Engineer: The target is acyloxyacyl hydrolase from a Rhodospirillaceae bacterium: MNANRVAVWLFFGVLTFGIAPGKAAAQGDSDLLTLSAGIFDFGREEFRAGEFRLEYRMGDPILWFVKPMAGMMTTTEGSFYGYGGFGIDLYFGRAKSIVITPSFNVGYYAYGDGKDLGNEVEFRSGIEAAYRFKNHSRVGFAIQHMSNAGLGVKNPGEESMVFTYSHPVNFFGN

The starting minibinder is: MSKPERRAPLLIVAELFARNVAHFIVRLGGGDDDDDGDEREEEIADLIRRIQTKIIDALLAAE

Backbone model:
Amino acid sequence: MNANRVAVWLFFGVLTFGIAPGKAAAQGDSDLLTLSAGIFDFGREEFRAGEFRLEYRMGDPILWFVKPMAGMMTTTEGSFYGYGGFGIDLYFGRAKSIVITPSFNVGYYAYGDGKDLGNEVEFRSGIEAAYRFKNHSRVGFAIQHMSNAGLGVKNPGEESMVFTYSHPVNFFGN
Amino acid sequence: MSKPERRAPLLIVAELFARNVAHFIVRLGGGDDDDDGDEREEEIADLIRRIQTKIIDALLAAE
């Protein structure tokens, strides 16, 4: 199966698993403070950099099963991305120990000494696979793609891979 | 917002997501900086958009 077919199946799998009747809307979880570290633009050498993120994820869904999130990312070349959007948690196993989380964010990107992505407004799609412990913390791995959706004259895009650690927090009584 | 009022912004978000994912898929396939890559990207985004529209309408109808 080539990469185009794999990506299409992953997209359909996310949308299919995200459709759950009213009980899924009650599948809230703790709010999470997530730290990530990994590699920015891992597929190319010129601007490949270390990447770090700090992200807040709301545990209670809005509109069906969508959980809001916001965060920031920086790289070892001084790039910065401040963003907001949402994720969808897909829980697996009787103990809900495996969580697959597709996400979509929009934000402001400043490239610093790093990769010029062609526009300051950048969109990021991603998917995280994580192990969720009994105390609701998670460790995981994620792949993301950034692009400007044609808002710039050029749209080079980038792919990141990161390890993630999510810790439950109760800043808003959740 | 009513179901019809929520439909339009949901479709705008779906369009942006579809374009981002289509761009990623074409990049994974290689050879994506020419006119053929732009056409493939539009075809993939259109397919994703049509599927997303059906899913969004189904979710709205199930409320």

Analyst: Every structure and outcome here is a computed prediction, not a measurement.

Engineer: What does the first trial, I51A, do to the binder?

Analyst: It ranks about the same. Ile51, in the binder's second helix, rests against the target's Phe12, while alanine makes no lasting contact. That contact seems dispensable here. The starting design remains the template, the design each edit builds on.

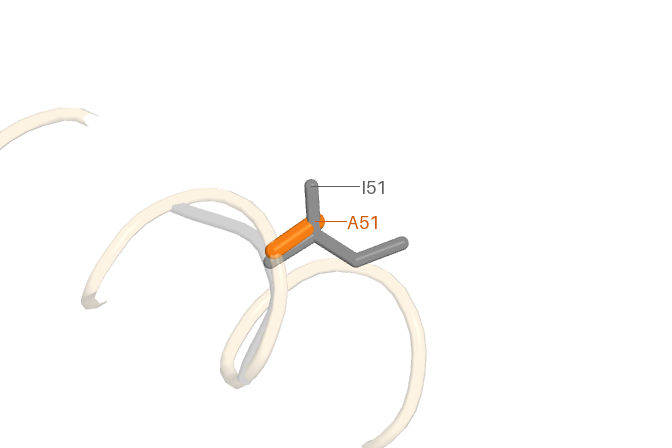
I51A, with the old binder overlaid on the new pose, uses gray for the old side chain and orange for the new; target residues, blue in close-ups, are too distant to appear. These views use one predicted model apiece and draw its polar contacts as dashes; only those that persist from model to model count as bonds in the text.

Engineer: What about R27E, in the first helix?

Analyst: It ranks far lower, with no reliable placement on the target. Arg27 forms a salt bridge with the target's Glu159 and hydrogen-bonds to its Pro156 backbone. Although the target's positive Arg44 and Lys115 are nearby, reversing the charge probably replaces a useful attraction to Glu159 with repulsion.

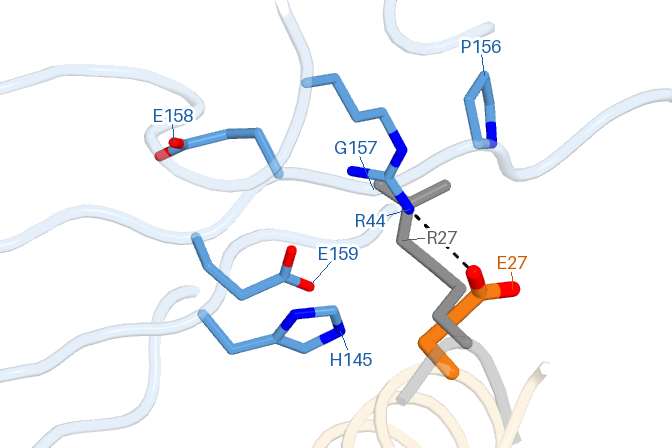
R27E is shown with the target's Arg44, Pro156 and Glu159.

Engineer: And L28E, next door?

Analyst: That ranks far lower too, and the binding arrangement becomes uncertain. Leu28 lies against the target's Ala3. A charge may suit that nonpolar contact poorly, though so small a contact hardly explains the whole drop.

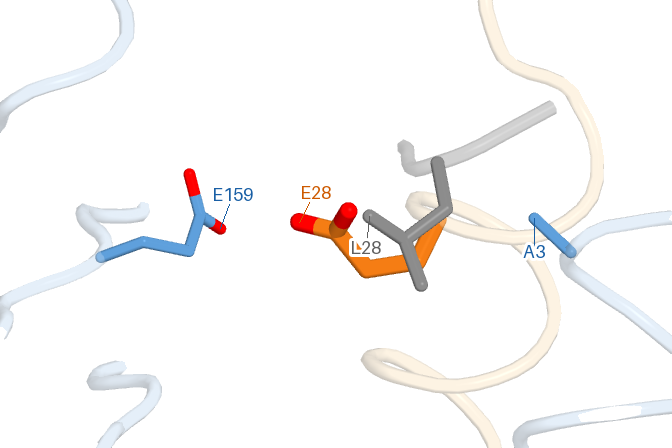
L28E is overlaid on the earlier pose, beside the target's Ala3 and Glu159.

Engineer: How does F24W fare?

Analyst: It ranks higher and becomes the template. Phe24, in the first helix, touches the target's His145 and Glu159. Tryptophan keeps both and reaches Gly126, Ile143 and Gln144 on the strands, plus the helical Phe11, Phe12 and Leu15. The larger ring likely covers surface that phenylalanine leaves open. The binder's Arg19 also gains contact with the target's Ala149.

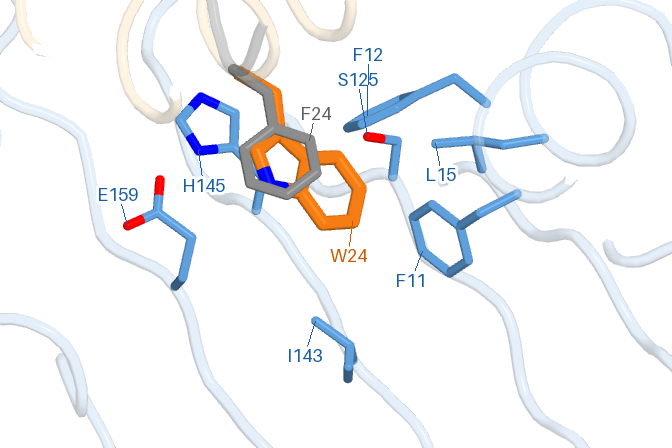
F24W appears with the target's Phe11, Phe12, Leu15, Ile143, His145 and Glu159.

Engineer: What happens with E63V, at the binder's C-terminus?

Analyst: The design ranks far lower. Glu63 both hydrogen-bonds to and leans on the target's Trp64. Valine, short and nonpolar, holds no contact, which may loosen this end. The binder's Trp24 also loses the target's Phe11, Phe12 and Leu15.

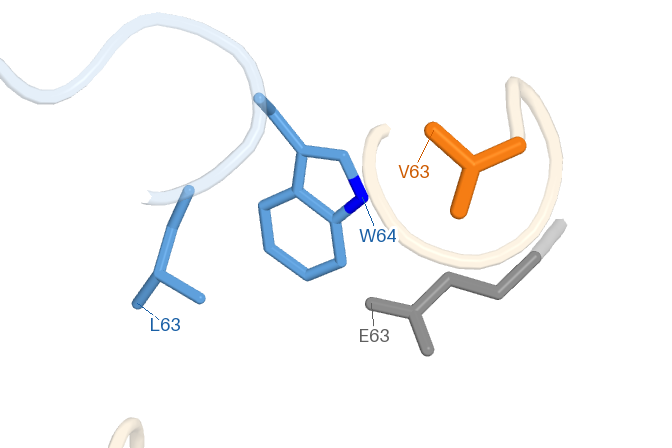
E63V is shown near the target's Leu63 and Trp64.

Engineer: And L60V, in the second helix?

Analyst: Valine ranks far lower here as well. Leu60 packs against the target's Trp64, which the shorter side chain only grazes. Lost reach is a plausible cause, and valine is also less suited to helices.

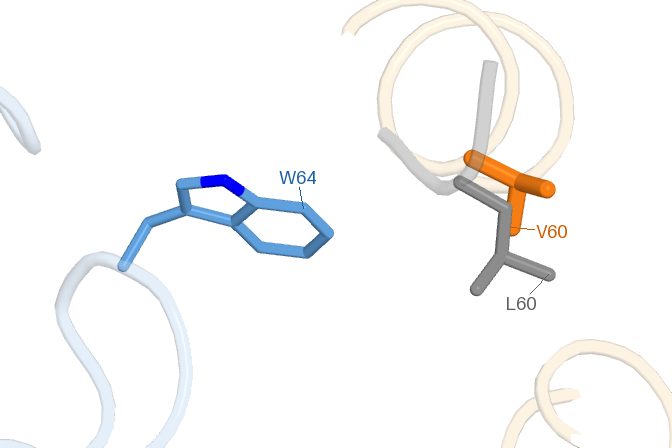
L60V is drawn with the target's Trp64.

Engineer: What comes of N20H, in the first helix?

Analyst: It ranks far lower, without a dependable pose. Asn20 hydrogen-bonds to the target's Ser125, Ser147 and Phe123 backbone while touching Phe104. A bulkier ring probably cannot reproduce the small amide's bonding geometry.

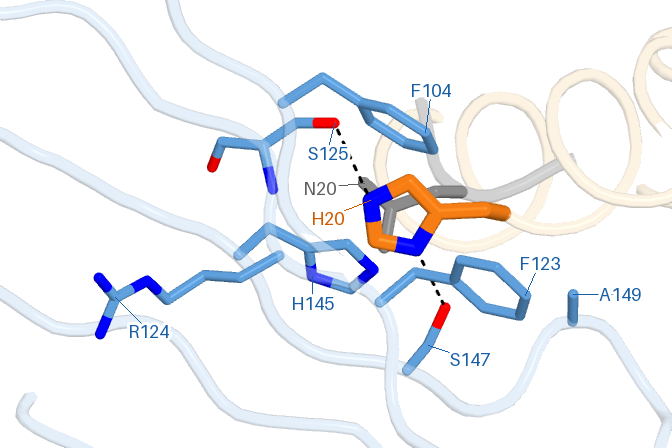
N20H sits among the target's Phe104, Phe123, Ser125 and Ser147.

Engineer: How about G31A, in the loop between the helices?

Analyst: This ranks higher, so the template now carries F24W+G31A. Gly31 has no steady contact, whereas Ala31's backbone hydrogen-bonds to the target's Arg44. Alanine may restrict the loop to a helpful shape. The binder's Asn20 adds a bond to the target's Ser125 backbone, and Arg27 reaches the target's Gly157, although the binder's Asp32 loses its salt bridge to Arg44.

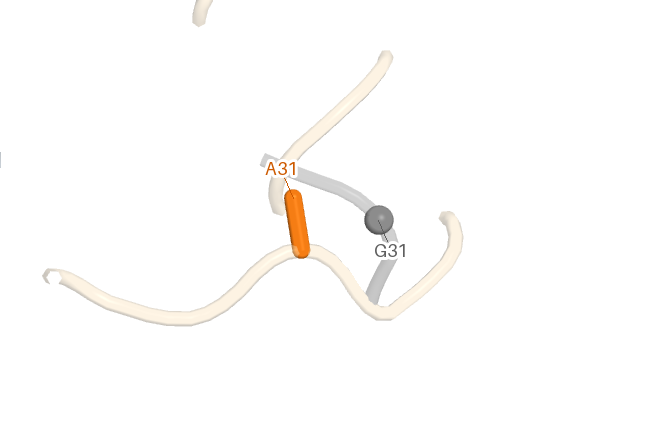
G31A is shown with no target residue near enough to draw.

Engineer: What does L59F do in the second helix?

Analyst: It ranks lower. Leu59 touches the target's Trp64 and Phe65, and phenylalanine keeps both while adding Ile19. Elsewhere, however, the binder's Arg27 loses a salt bridge with the target's Asp41, and Ala31 its bond to the target's Arg44. The extra bulk may shift the binder at their expense.

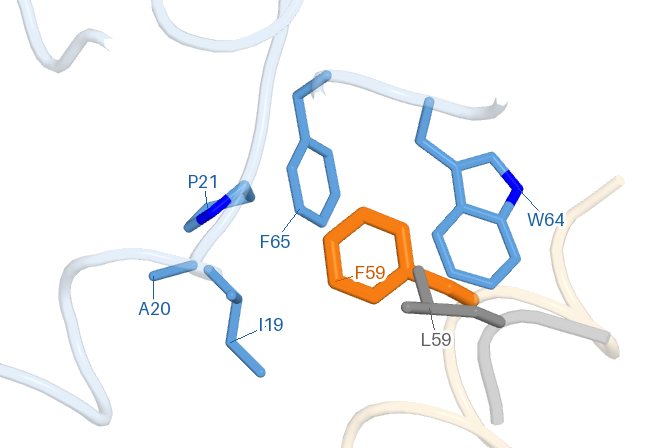
L59F appears beside the target's Ile19, Trp64 and Phe65.

Engineer: And P9L, in the first helix?

Analyst: The result ranks far lower, though neither side chain has a stable target contact. The same bonds to the target's Asp41 and Arg44 disappear. Proline might help shape the helix, but the local contacts give no explanation.

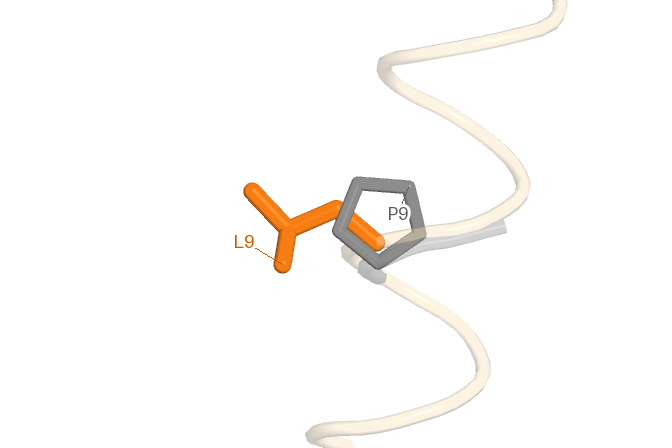
P9L is shown without target residues, as none lies close enough.

Engineer: Where does H23D land?

Analyst: It ranks far lower. His23, in the first helix, packs against the target's Ser147 and Asn155 and hydrogen-bonds to the Asn155 backbone. Aspartate trades all that for a hydrogen bond to the target's His145, apparently a poor substitute for the ring's fit. The binder's Trp24 also loses the target's Glu159.

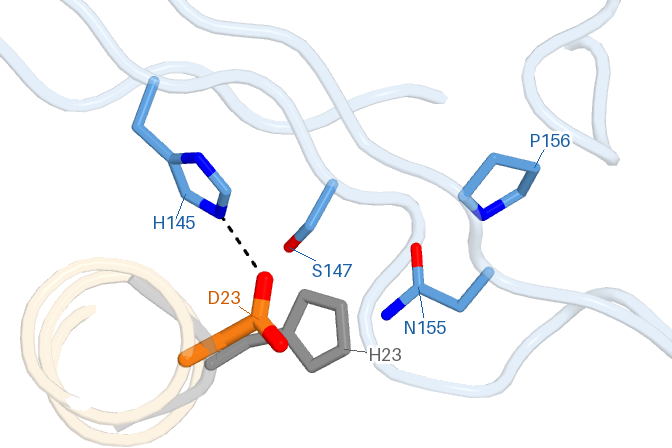
H23D is drawn with the target's His145, Ser147 and Asn155.

Engineer: What about M1P, at the N-terminus?

Analyst: That ranks far lower. Neither residue holds on to the target. Some distant contacts vanish, including the binder's Leu10 with the target's Trp64, but the cause is unclear.

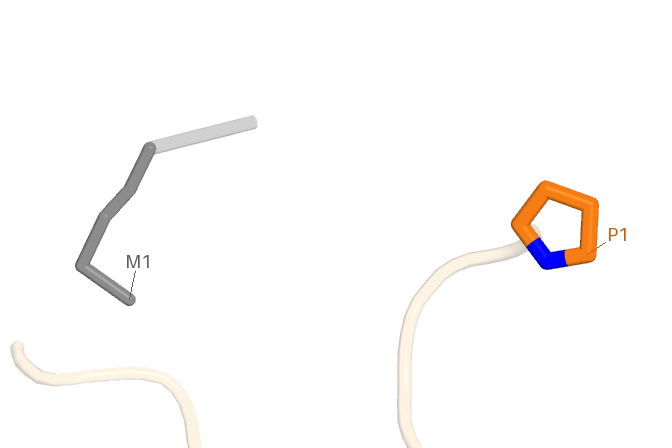
M1P is shown with the old binder overlaid on the new pose and no target residue within drawing range.

Engineer: How does N20D compare with the template?

Analyst: It ranks lower. Aspartate still hydrogen-bonds to the target's Ser125 and Ser147 and gains the Ser147 backbone, but loses Phe104 and the bond to Phe123's backbone. Matching asparagine's size likely preserves much of the fit, yet a charged carboxylate cannot donate hydrogen bonds as the amide does.

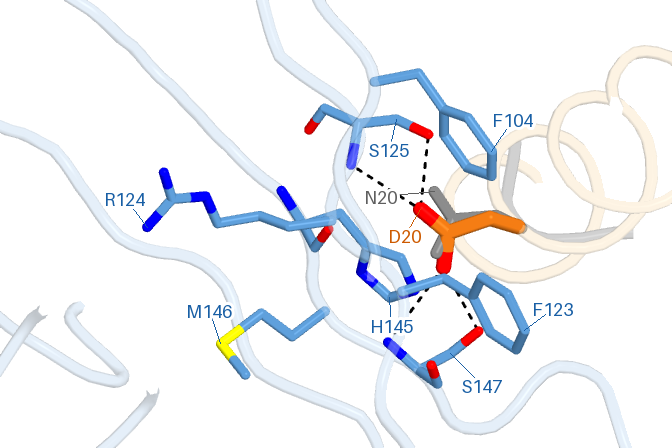
N20D appears among the target's Phe104, Phe123, Ser125 and Ser147.

Engineer: And V21W, one position along?

Analyst: Tryptophan ranks far lower there, and no convincing pose emerges. Val21 only brushes the target's Phe12 and Ser125. That slight contact need not mean spare room, and a large ring may crowd the interface.

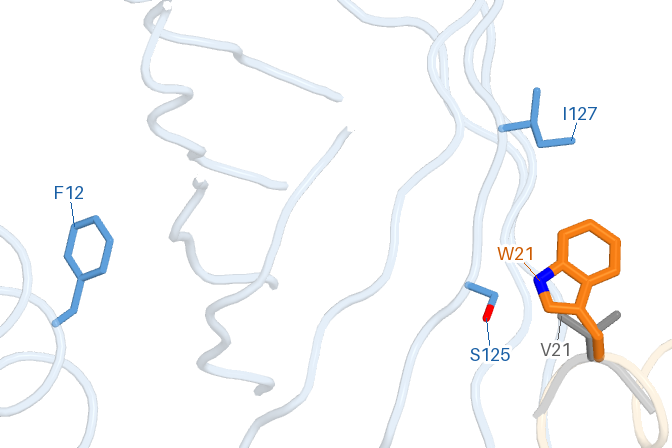
V21W is shown with the target's Phe12, Ser125 and Ile127.

Engineer: What happens with W24F, which restores phenylalanine?

Analyst: It ranks far lower. In this template, Trp24 spans the target's Ser125, Gly126, Ile143, Gln144, His145 and Glu159. Phenylalanine retains only His145 and Glu159. Together with the earlier trial at this position, that suggests broad coverage of the strands matters.

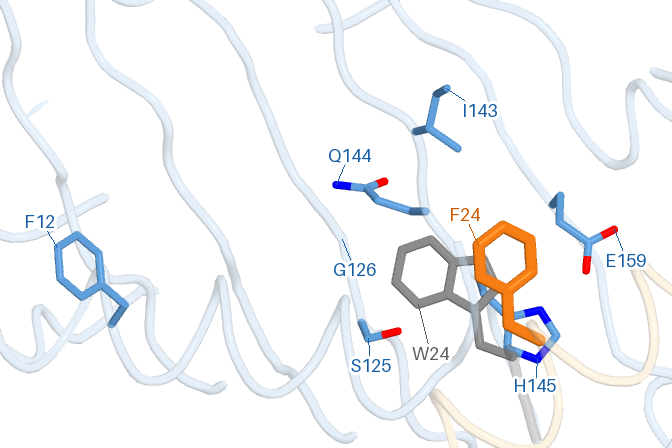
W24F is drawn with the target's Ser125, Gly126, Ile143, Gln144, His145 and Glu159.

Engineer: How does L60F do?

Analyst: The variant ranks lower. Phenylalanine touches the target's Trp64 just as leucine does, but the binder's Ala31 and Asp33 lose their bonds to the target's Arg44, and Arg27 its bridge to the target's Asp41. With valine also ranking below it, leucine's size and shape seem the better match.

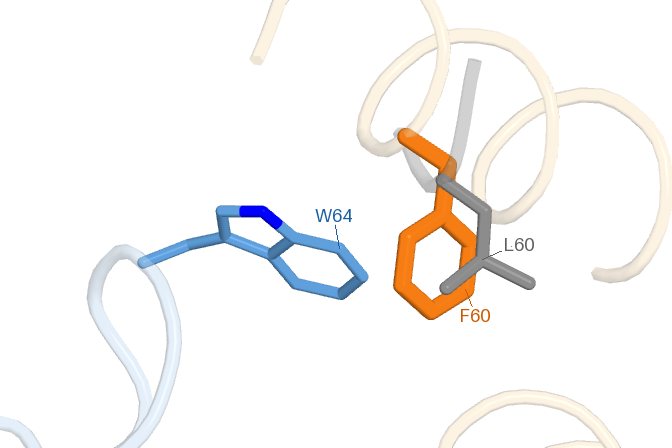
L60F appears beside the target's Trp64.

Engineer: And N20G?

Analyst: Glycine ranks far lower and leaves the pose uncertain. It removes the side chain that bonds to the target's Phe123, Ser125 and Ser147, and may weaken the helix. Of the replacements for Asn20, only the similarly shaped aspartate keeps a credible pose.

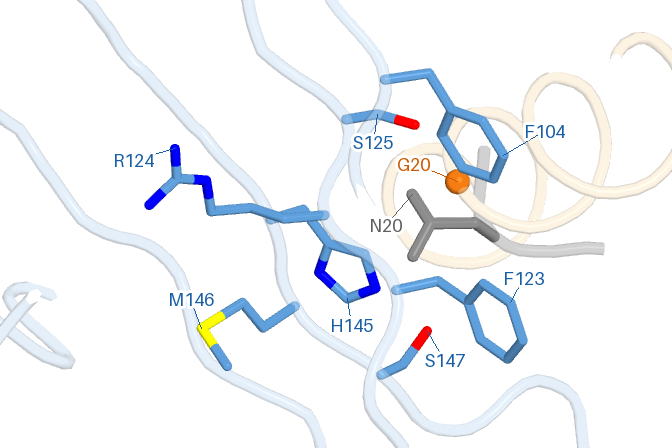
N20G is overlaid on the earlier pose, near the target's Phe104, Phe123, Ser125 and Ser147.

Engineer: Which design comes out best overall?

Analyst: The one carrying F24W+G31A, which ranks far higher than the start and has a confidently predicted interface: MSKPERRAPLLIVAELFARNVAHWIVRLGGADDDDDGDEREEEIADLIRRIQTKIIDALLAAE

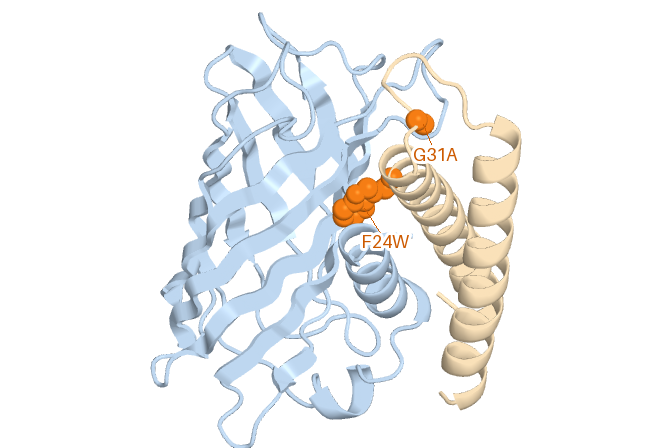
The whole final complex shows the target in pale blue, the binder in pale orange and the changed side chains as orange spheres.

Engineer: What does this target want from a binder?

Analyst: The predictions favor a first helix with a small neutral amide at 20 for the target's Ser125 and Ser147, histidine at 23 against its Asn155, a broad tryptophan at 24 across its strands, and positive arginine at 27 for its Asp41 and Glu159. The binder's Val13, Leu16 and Phe17 also cover the target's Phe104, though no trial tests them.

In the binder's loop, they favor alanine at 31, with its backbone bonded to the target's Arg44. Around the target's Trp64, they favor leucines at binder positions 59 and 60 and glutamate at 63.

They disfavor acidic residues at binder positions 20, 23, 27 and 28, histidine or glycine at 20, large rings at 21, 59 and 60, and valine at 60 or 63. The binder's Met1 and Pro9 also appear worth keeping, despite making no steady contact.